# Fitting a minibinder to a tail assembly chaperone

This site on a tail assembly chaperone mixes oily side chains with charged and polar ones across a largely helical surface. A binder has to cover the former while compensating for any water it strips from the latter. All structures and binding outcomes here were computed, and none was measured in an assay.

Target: MTNNVFTLQALREETKKQFEPFAIKLSDGSQCELKSTLRLSKEDRKTVKDSIDALSKMDYEDDSPEGLDKVVEIISKIFYAVADKPAKLLSDLHDDDKHIQVALMTKVLNAWIEDTEAGEA

Starting minibinder: SEEAADEPDPSPAARIRRLARSFRRRALAEYDKAYAENGLPTEKQLGALIRRQVAISARKARAAGVPEQVVEIIKLRIRLVIQLRHDENVLQ

The two are predicted to dock like this:
Amino acid sequence: MTNNVFTLQALREETKKQFEPFAIKLSDGSQCELKSTLRLSKEDRKTVKDSIDALSKMDYEDDSPEGLDKVVEIISKIFYAVADKPAKLLSDLHDDDKHIQVALMTKVLNAWIEDTEAGEA
Amino acid sequence: SEEAADEPDPSPAARIRRLARSFRRRALAEYDKAYAENGLPTEKQLGALIRRQVAISARKARAAGVPEQVVEIIKLRIRLVIQLRHDENVLQ
Repeated sequence: MTNNVFTLQALREETKKQFEPFAIKLSDGSQCELKSTLRLSKEDRKTVKDSIDALSKMDYEDDSPEGLDKVVEIISKIFYAVADKPAKLLSDLHDDDKHIQVALMTKVLNAWIEDTEAGEA
Repeated sequence: SEEAADEPDPSPAARIRRLARSFRRRALAEYDKAYAENGLPTEKQLGALIRRQVAISARKARAAGVPEQVVEIIKLRIRLVIQLRHDENVLQ
């Protein structure tokens, strides 16, 4: 494989994968799906963009419970815009240690985008 | 203006926000350059570009003393901002 020649079938399959959801299994055995960013409504896409902007303006040194709750609130809005079962997923990602909760939420969203943008797993 | 400082006295949080903005700007510039030179990236090319920008930004953030939890948020922002820019080009 020394060049990037694609068959039409390979291009079609790659394109279809871009639109496939990211699936994560919940603790109760059910599945939660996060939409491909290509399937987001205009409103949900705006919500994701606004949440990214809000994260960029945060006080990253504020590790108080209130500061971490704000991070959780902002990231939760992303889950409500993209997941089919956001409340159940967020309940599974909850931890009394807010640092762990934020880390879990961030890891799921990073995995979602890695799967979507790469299309190659 | 309160202290009317000619140059703001950067808090650690302000320094981190400045770094994150520069990482975002570079990441988008690299995507836009690739698009201008080669046309719409394939998904494999997009993935490689994003992974490279995430790795560079994470390395620089850690070297600057940015806490690991914040590094993960920076990575997420880079992934999303590039992915959404790419989606706009796909959906044209």

Each variant made one replacement in the template, meaning the best design so far.

## L80F

Binder L80, on helix 3, sat against target V48, I52, W112 and I113. When L80F was modeled, the complex was greatly destabilized. Phenylalanine reached the same residues, but binder E72 lost its backbone hydrogen bond to target N110, and binder I73 left target L55. The larger ring may have displaced the helix.

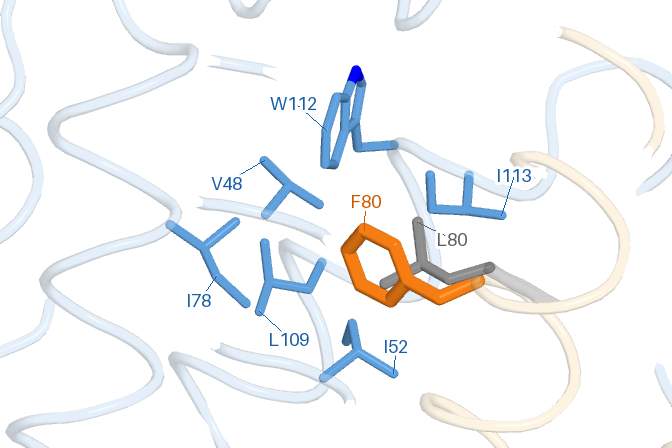
L80F among target V48, I52, W112 and I113, with the old side chain gray, the new one orange and target residues blue. Dashes in these pictures mark polar contacts in a single prediction; the text goes by what most predictions agree on, which may be fewer bonds.

## L76G

Binder L76, a turn earlier, touched target L109 and N110 and made a backbone hydrogen bond to the latter. With L76G introduced, the predicted complex was far weaker. No reliable pose emerged, but glycine plausibly cost both nonpolar packing and helix stability.

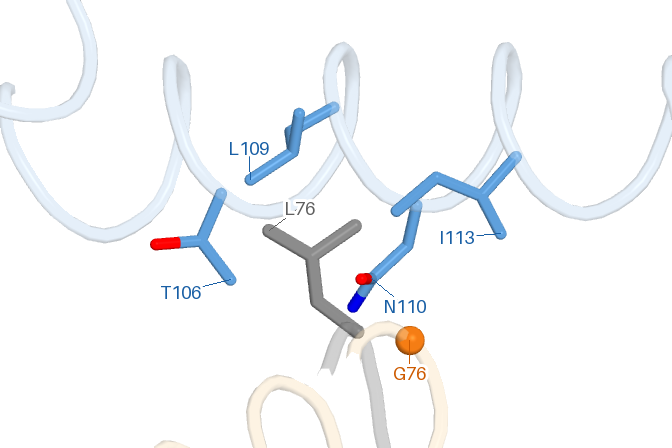
L76G near target T106, L109, N110 and I113.

## L76S

L76S put a small hydroxyl group in place of the same leucine beside target L109 and N110. Its predicted effect was to weaken binding sharply. Serine touched L109 and hydrogen-bonded to N110, but binder E72 lost its bond to N110 and binder L80 left target V48. A polar contact apparently could not replace leucine's bulk.

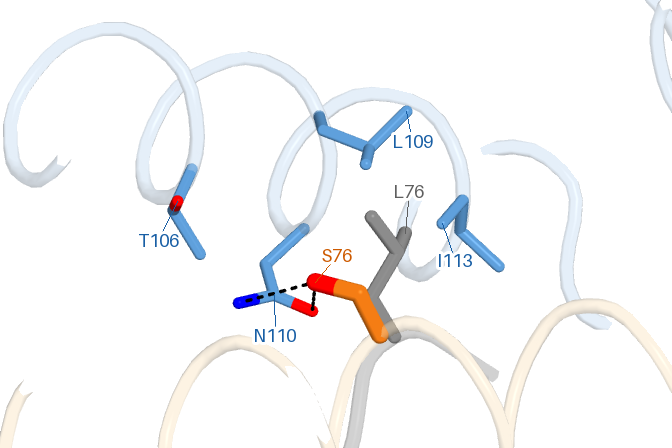
L76S beside target L109 and N110.

## R17K

Binder R17, on helix 1, lay against target K57 and Y60 and hydrogen-bonded to the backbone of target M58. With R17K, predicted affinity stayed near the template's. Lysine lost the bond but touched the same residues, suggesting that the bond mattered little. Arginine stayed.

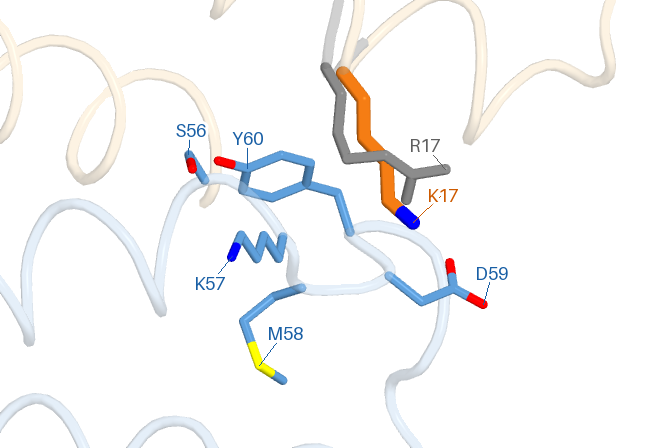
R17K alongside target K57, M58 and Y60.

## E43K

Binder E43, on helix 2, touched and hydrogen-bonded to target Q18. For the E43K variant, the modeled interface bound about as well. Lysine touched target E14, Q18, T116 and E117, with a backbone hydrogen bond to E14. The wider contacts brought no clear gain, and the replacement was not kept.

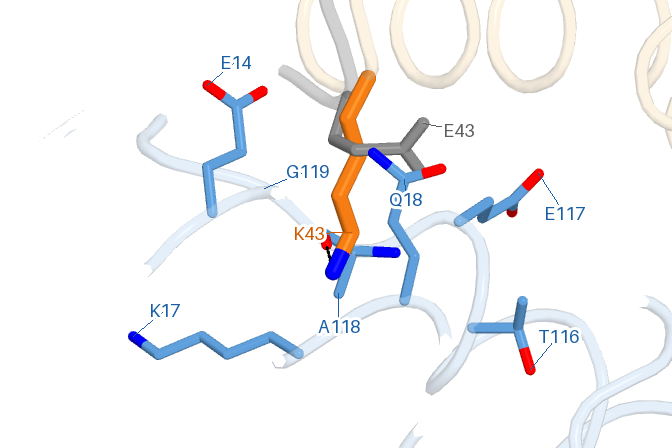
E43K near target E14, Q18, T116 and E117.

## L80Y

L80Y replaced the leucine nestled among target V48, I52, W112 and I113. This form of the binder was predicted to grip far less tightly. Tyrosine lost W112, reached target T37 and K49, and hydrogen-bonded to the backbone of target R45. Contacts shifted elsewhere too, and the losses included binder D87's salt bridge to R45. As with phenylalanine, the ring probably fit poorly.

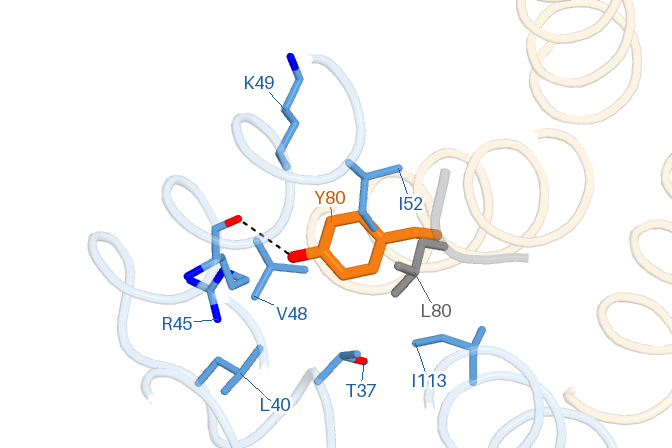
L80Y among target T37, R45, V48, K49 and I52.

## L76K

L76K placed a positive charge where leucine had met target L109 and N110. Modeling it left the complex strongly destabilized. The pose was too uncertain to interpret, though burying a charge would be costly. Like glycine and serine, lysine lacks leucine's branched, nonpolar tip.

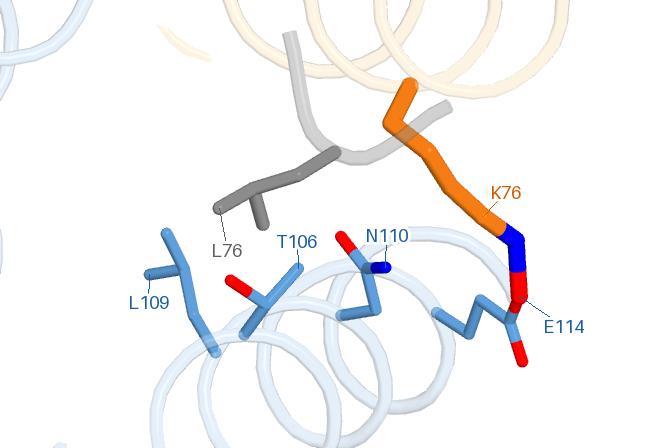
L76K near target T106, L109, N110 and E114.

## R79V

Binder R79, on helix 3, hydrogen-bonded to target N110, touched I113 and formed salt bridges with E114 and E117. Once R79V was introduced, the computed complex was much weaker. There was no dependable pose, but valine presumably lacked the reach and polarity for this patch, and it also favors helices less.

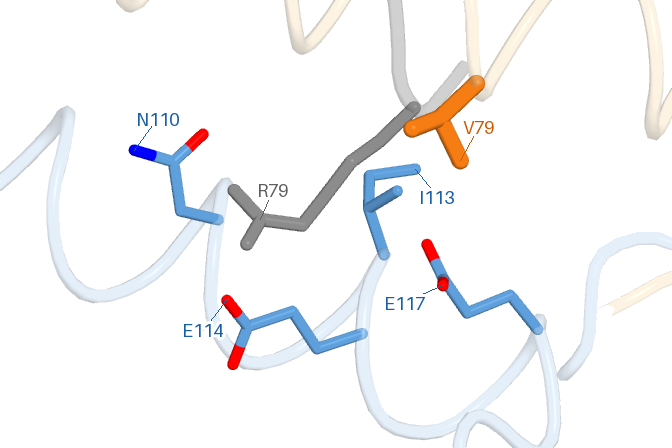
R79V with target N110, I113, E114 and E117.

## Q83F

Binder Q83, further along helix 3, rested against target T37. Q83F weakened predicted binding severely. The variant could not be placed with confidence, so contacts offered no explanation, although a rigid ring may have crowded the site. The starting design remained the template.

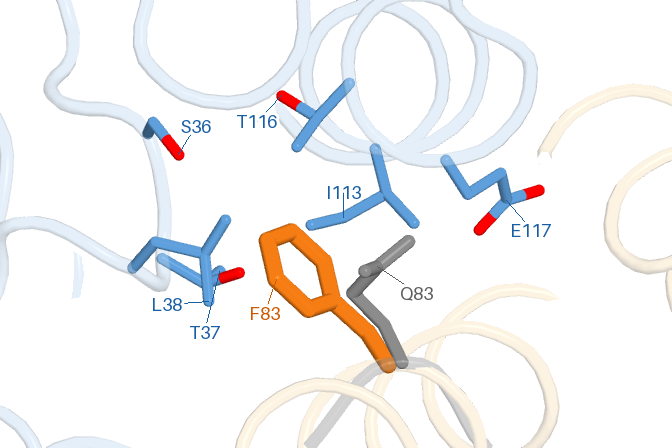
Q83F laid onto the earlier design's pose, near target T37, L38 and I113.

## R77I

Binder R77, on helix 3, leaned on target S56. With R77I, predicted affinity improved over the template. Isoleucine touched target L55, while binder R17 gained a salt bridge to target D59 and binder R24 a hydrogen bond to target S56. Binder P12 lost contact with target E61. A compact nonpolar side chain probably suited the surface around L55 and may have made room for R24. This variant became the template.

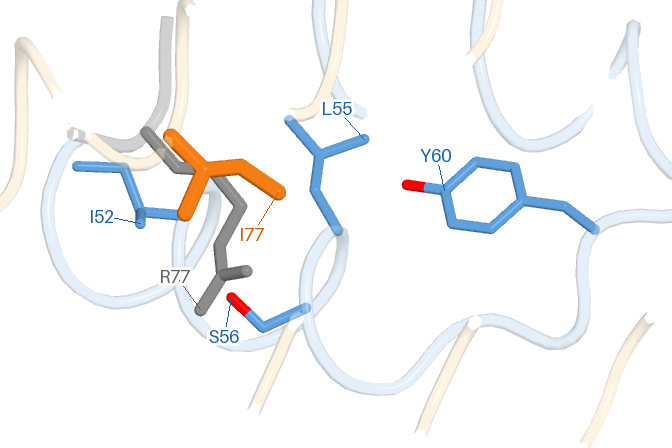
R77I beside target I52, L55, S56 and Y60.

## Q69T

Binder Q69, early in helix 3, touched target H99 and V102 and hydrogen-bonded to the H99 backbone. The Q69T interface was predicted to bind much as before. Threonine kept only V102, which binder I73 now touched too, perhaps offsetting the loss. The template was unchanged.

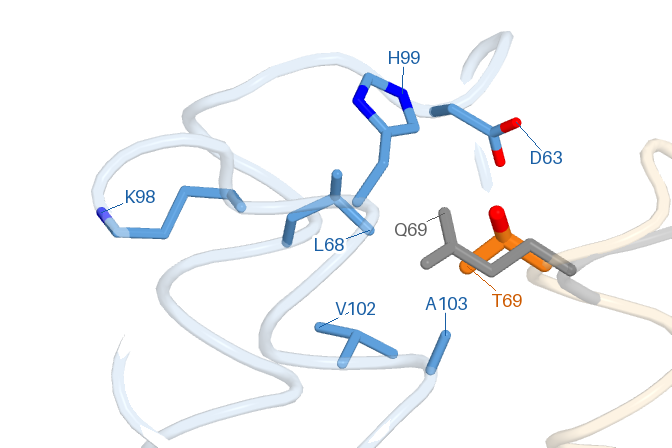
Q69T near target H99, V102 and A103.

## Q69E

Q69E swapped the same amide, beside target H99 and V102, for an acid. This form gripped about as tightly in the model. Glutamate hydrogen-bonded to H99 but left V102, and binder R79 lost its salt bridge to target E114. Neither lost contact seemed essential, and glutamine stayed.

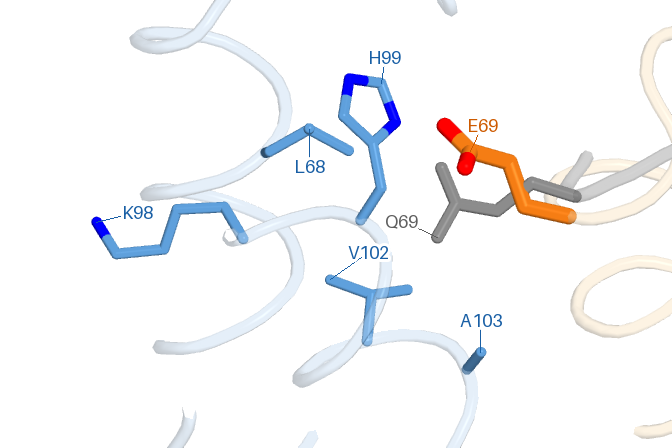
Q69E near target K98, H99 and V102.

## A20I

Binder A20, on helix 1, only grazed target S56. When A20I was modeled, the complex was stabilized. Isoleucine settled against S56, probably filling space that alanine had left open. The gain came despite the loss of binder R17's salt bridge to target D59 and binder E43's hydrogen bond to target Q18. A20I joined R77I in the template.

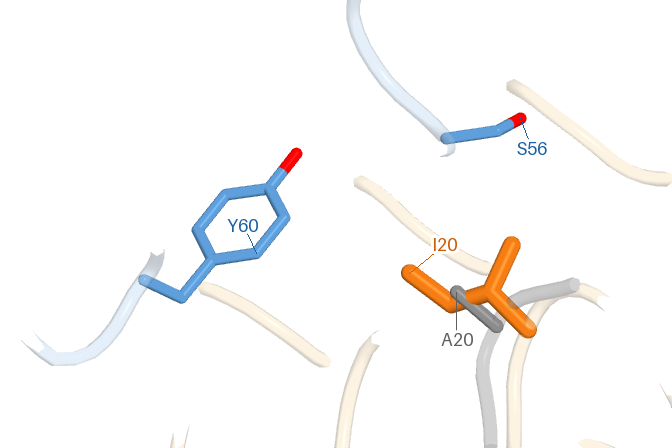
A20I next to target S56 and Y60.

## R51Y

Binder R51, on helix 2, scarcely reached target A121. R51Y left predicted binding essentially as it was. Tyrosine found no lasting contact, and binder K44 lost touch with target E120, suggesting that this edge contributed little. The replacement was not kept.

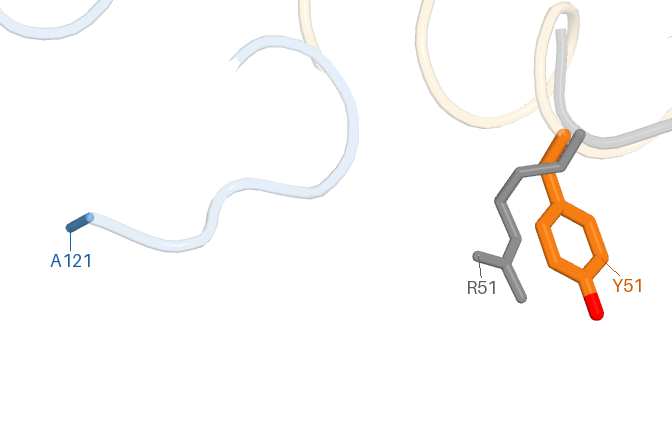
R51Y near target A121.

## R17S

In the current template, binder R17 touched only target K57. With R17S, computed affinity was roughly retained. Serine also touched K57, so neither length nor charge appeared necessary here, consistent with the tolerance for lysine. The template kept arginine.

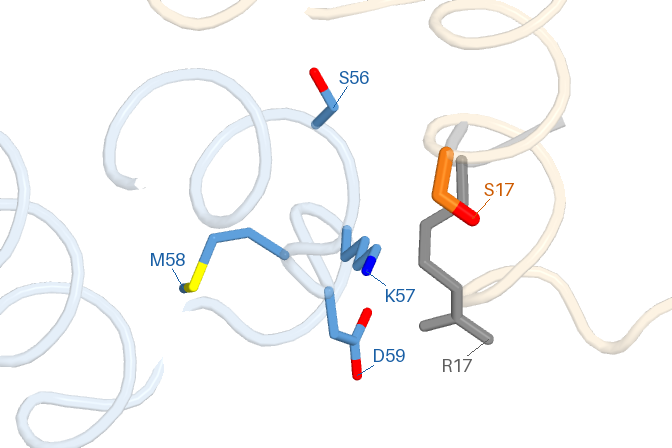
R17S alongside target S56, K57, M58 and D59.

## S11T

Binder S11, in a loop, brushed target E61. For the S11T variant, predicted binding was little different. Threonine made no consistent target contact, so its extra methyl group probably had nothing to cover. Serine stayed.

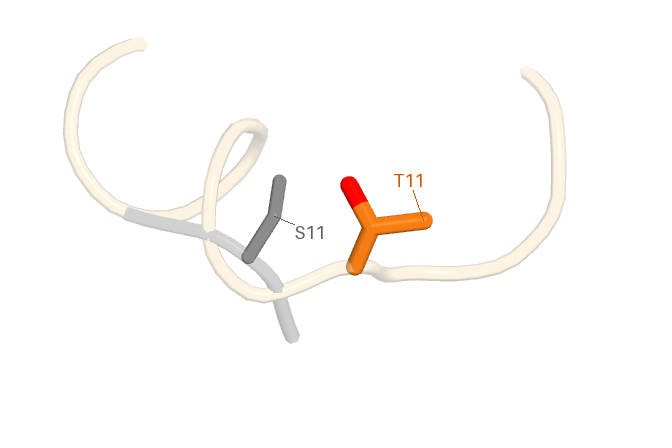
S11T with the old binder laid onto the new pose and no target residue close enough to draw.

## What this target wants from a binder

The best design carried R77I and A20I. It ranked far above the start in predicted binding, and its interface was modeled with confidence.

Final minibinder: SEEAADEPDPSPAARIRRLIRSFRRRALAEYDKAYAENGLPTEKQLGALIRRQVAISARKARAAGVPEQVVEIIKLIIRLVIQLRHDENVLQ

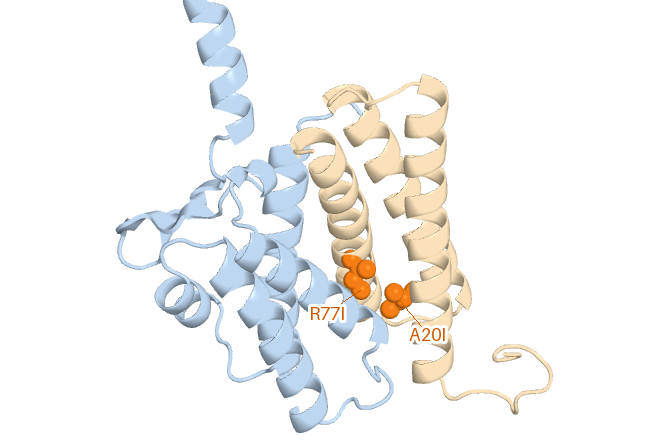
The final complex, with the target pale blue, the binder pale orange and the side chains changed by A20I and R77I as orange spheres.

The predictions favored an aliphatic face on binder helix 3: L76 against target L109 and N110, I77 against target I52 and L55, and L80 among target V48, I52, W112 and I113. They argued against glycine, serine or lysine at binder position 76, aromatic rings at 80 and phenylalanine at 83. On helix 1, they preferred isoleucine to alanine at position 20, facing target S56.

Beside that face, they strongly favored arginine over valine at binder position 79. In the final model it kept target N110 and I113 but not its salt bridges, so reach and hydrogen bonding may matter more than charge pairing. Binder R24 and D87 paired with target D53 and R45, respectively, though neither was varied.

Binder positions 11, 17, 43, 51 and 69 tolerated the replacements tried without clear benefit. Overall, the predictions rewarded nonpolar side chains sized to their space, with a long polar side chain retained at position 79.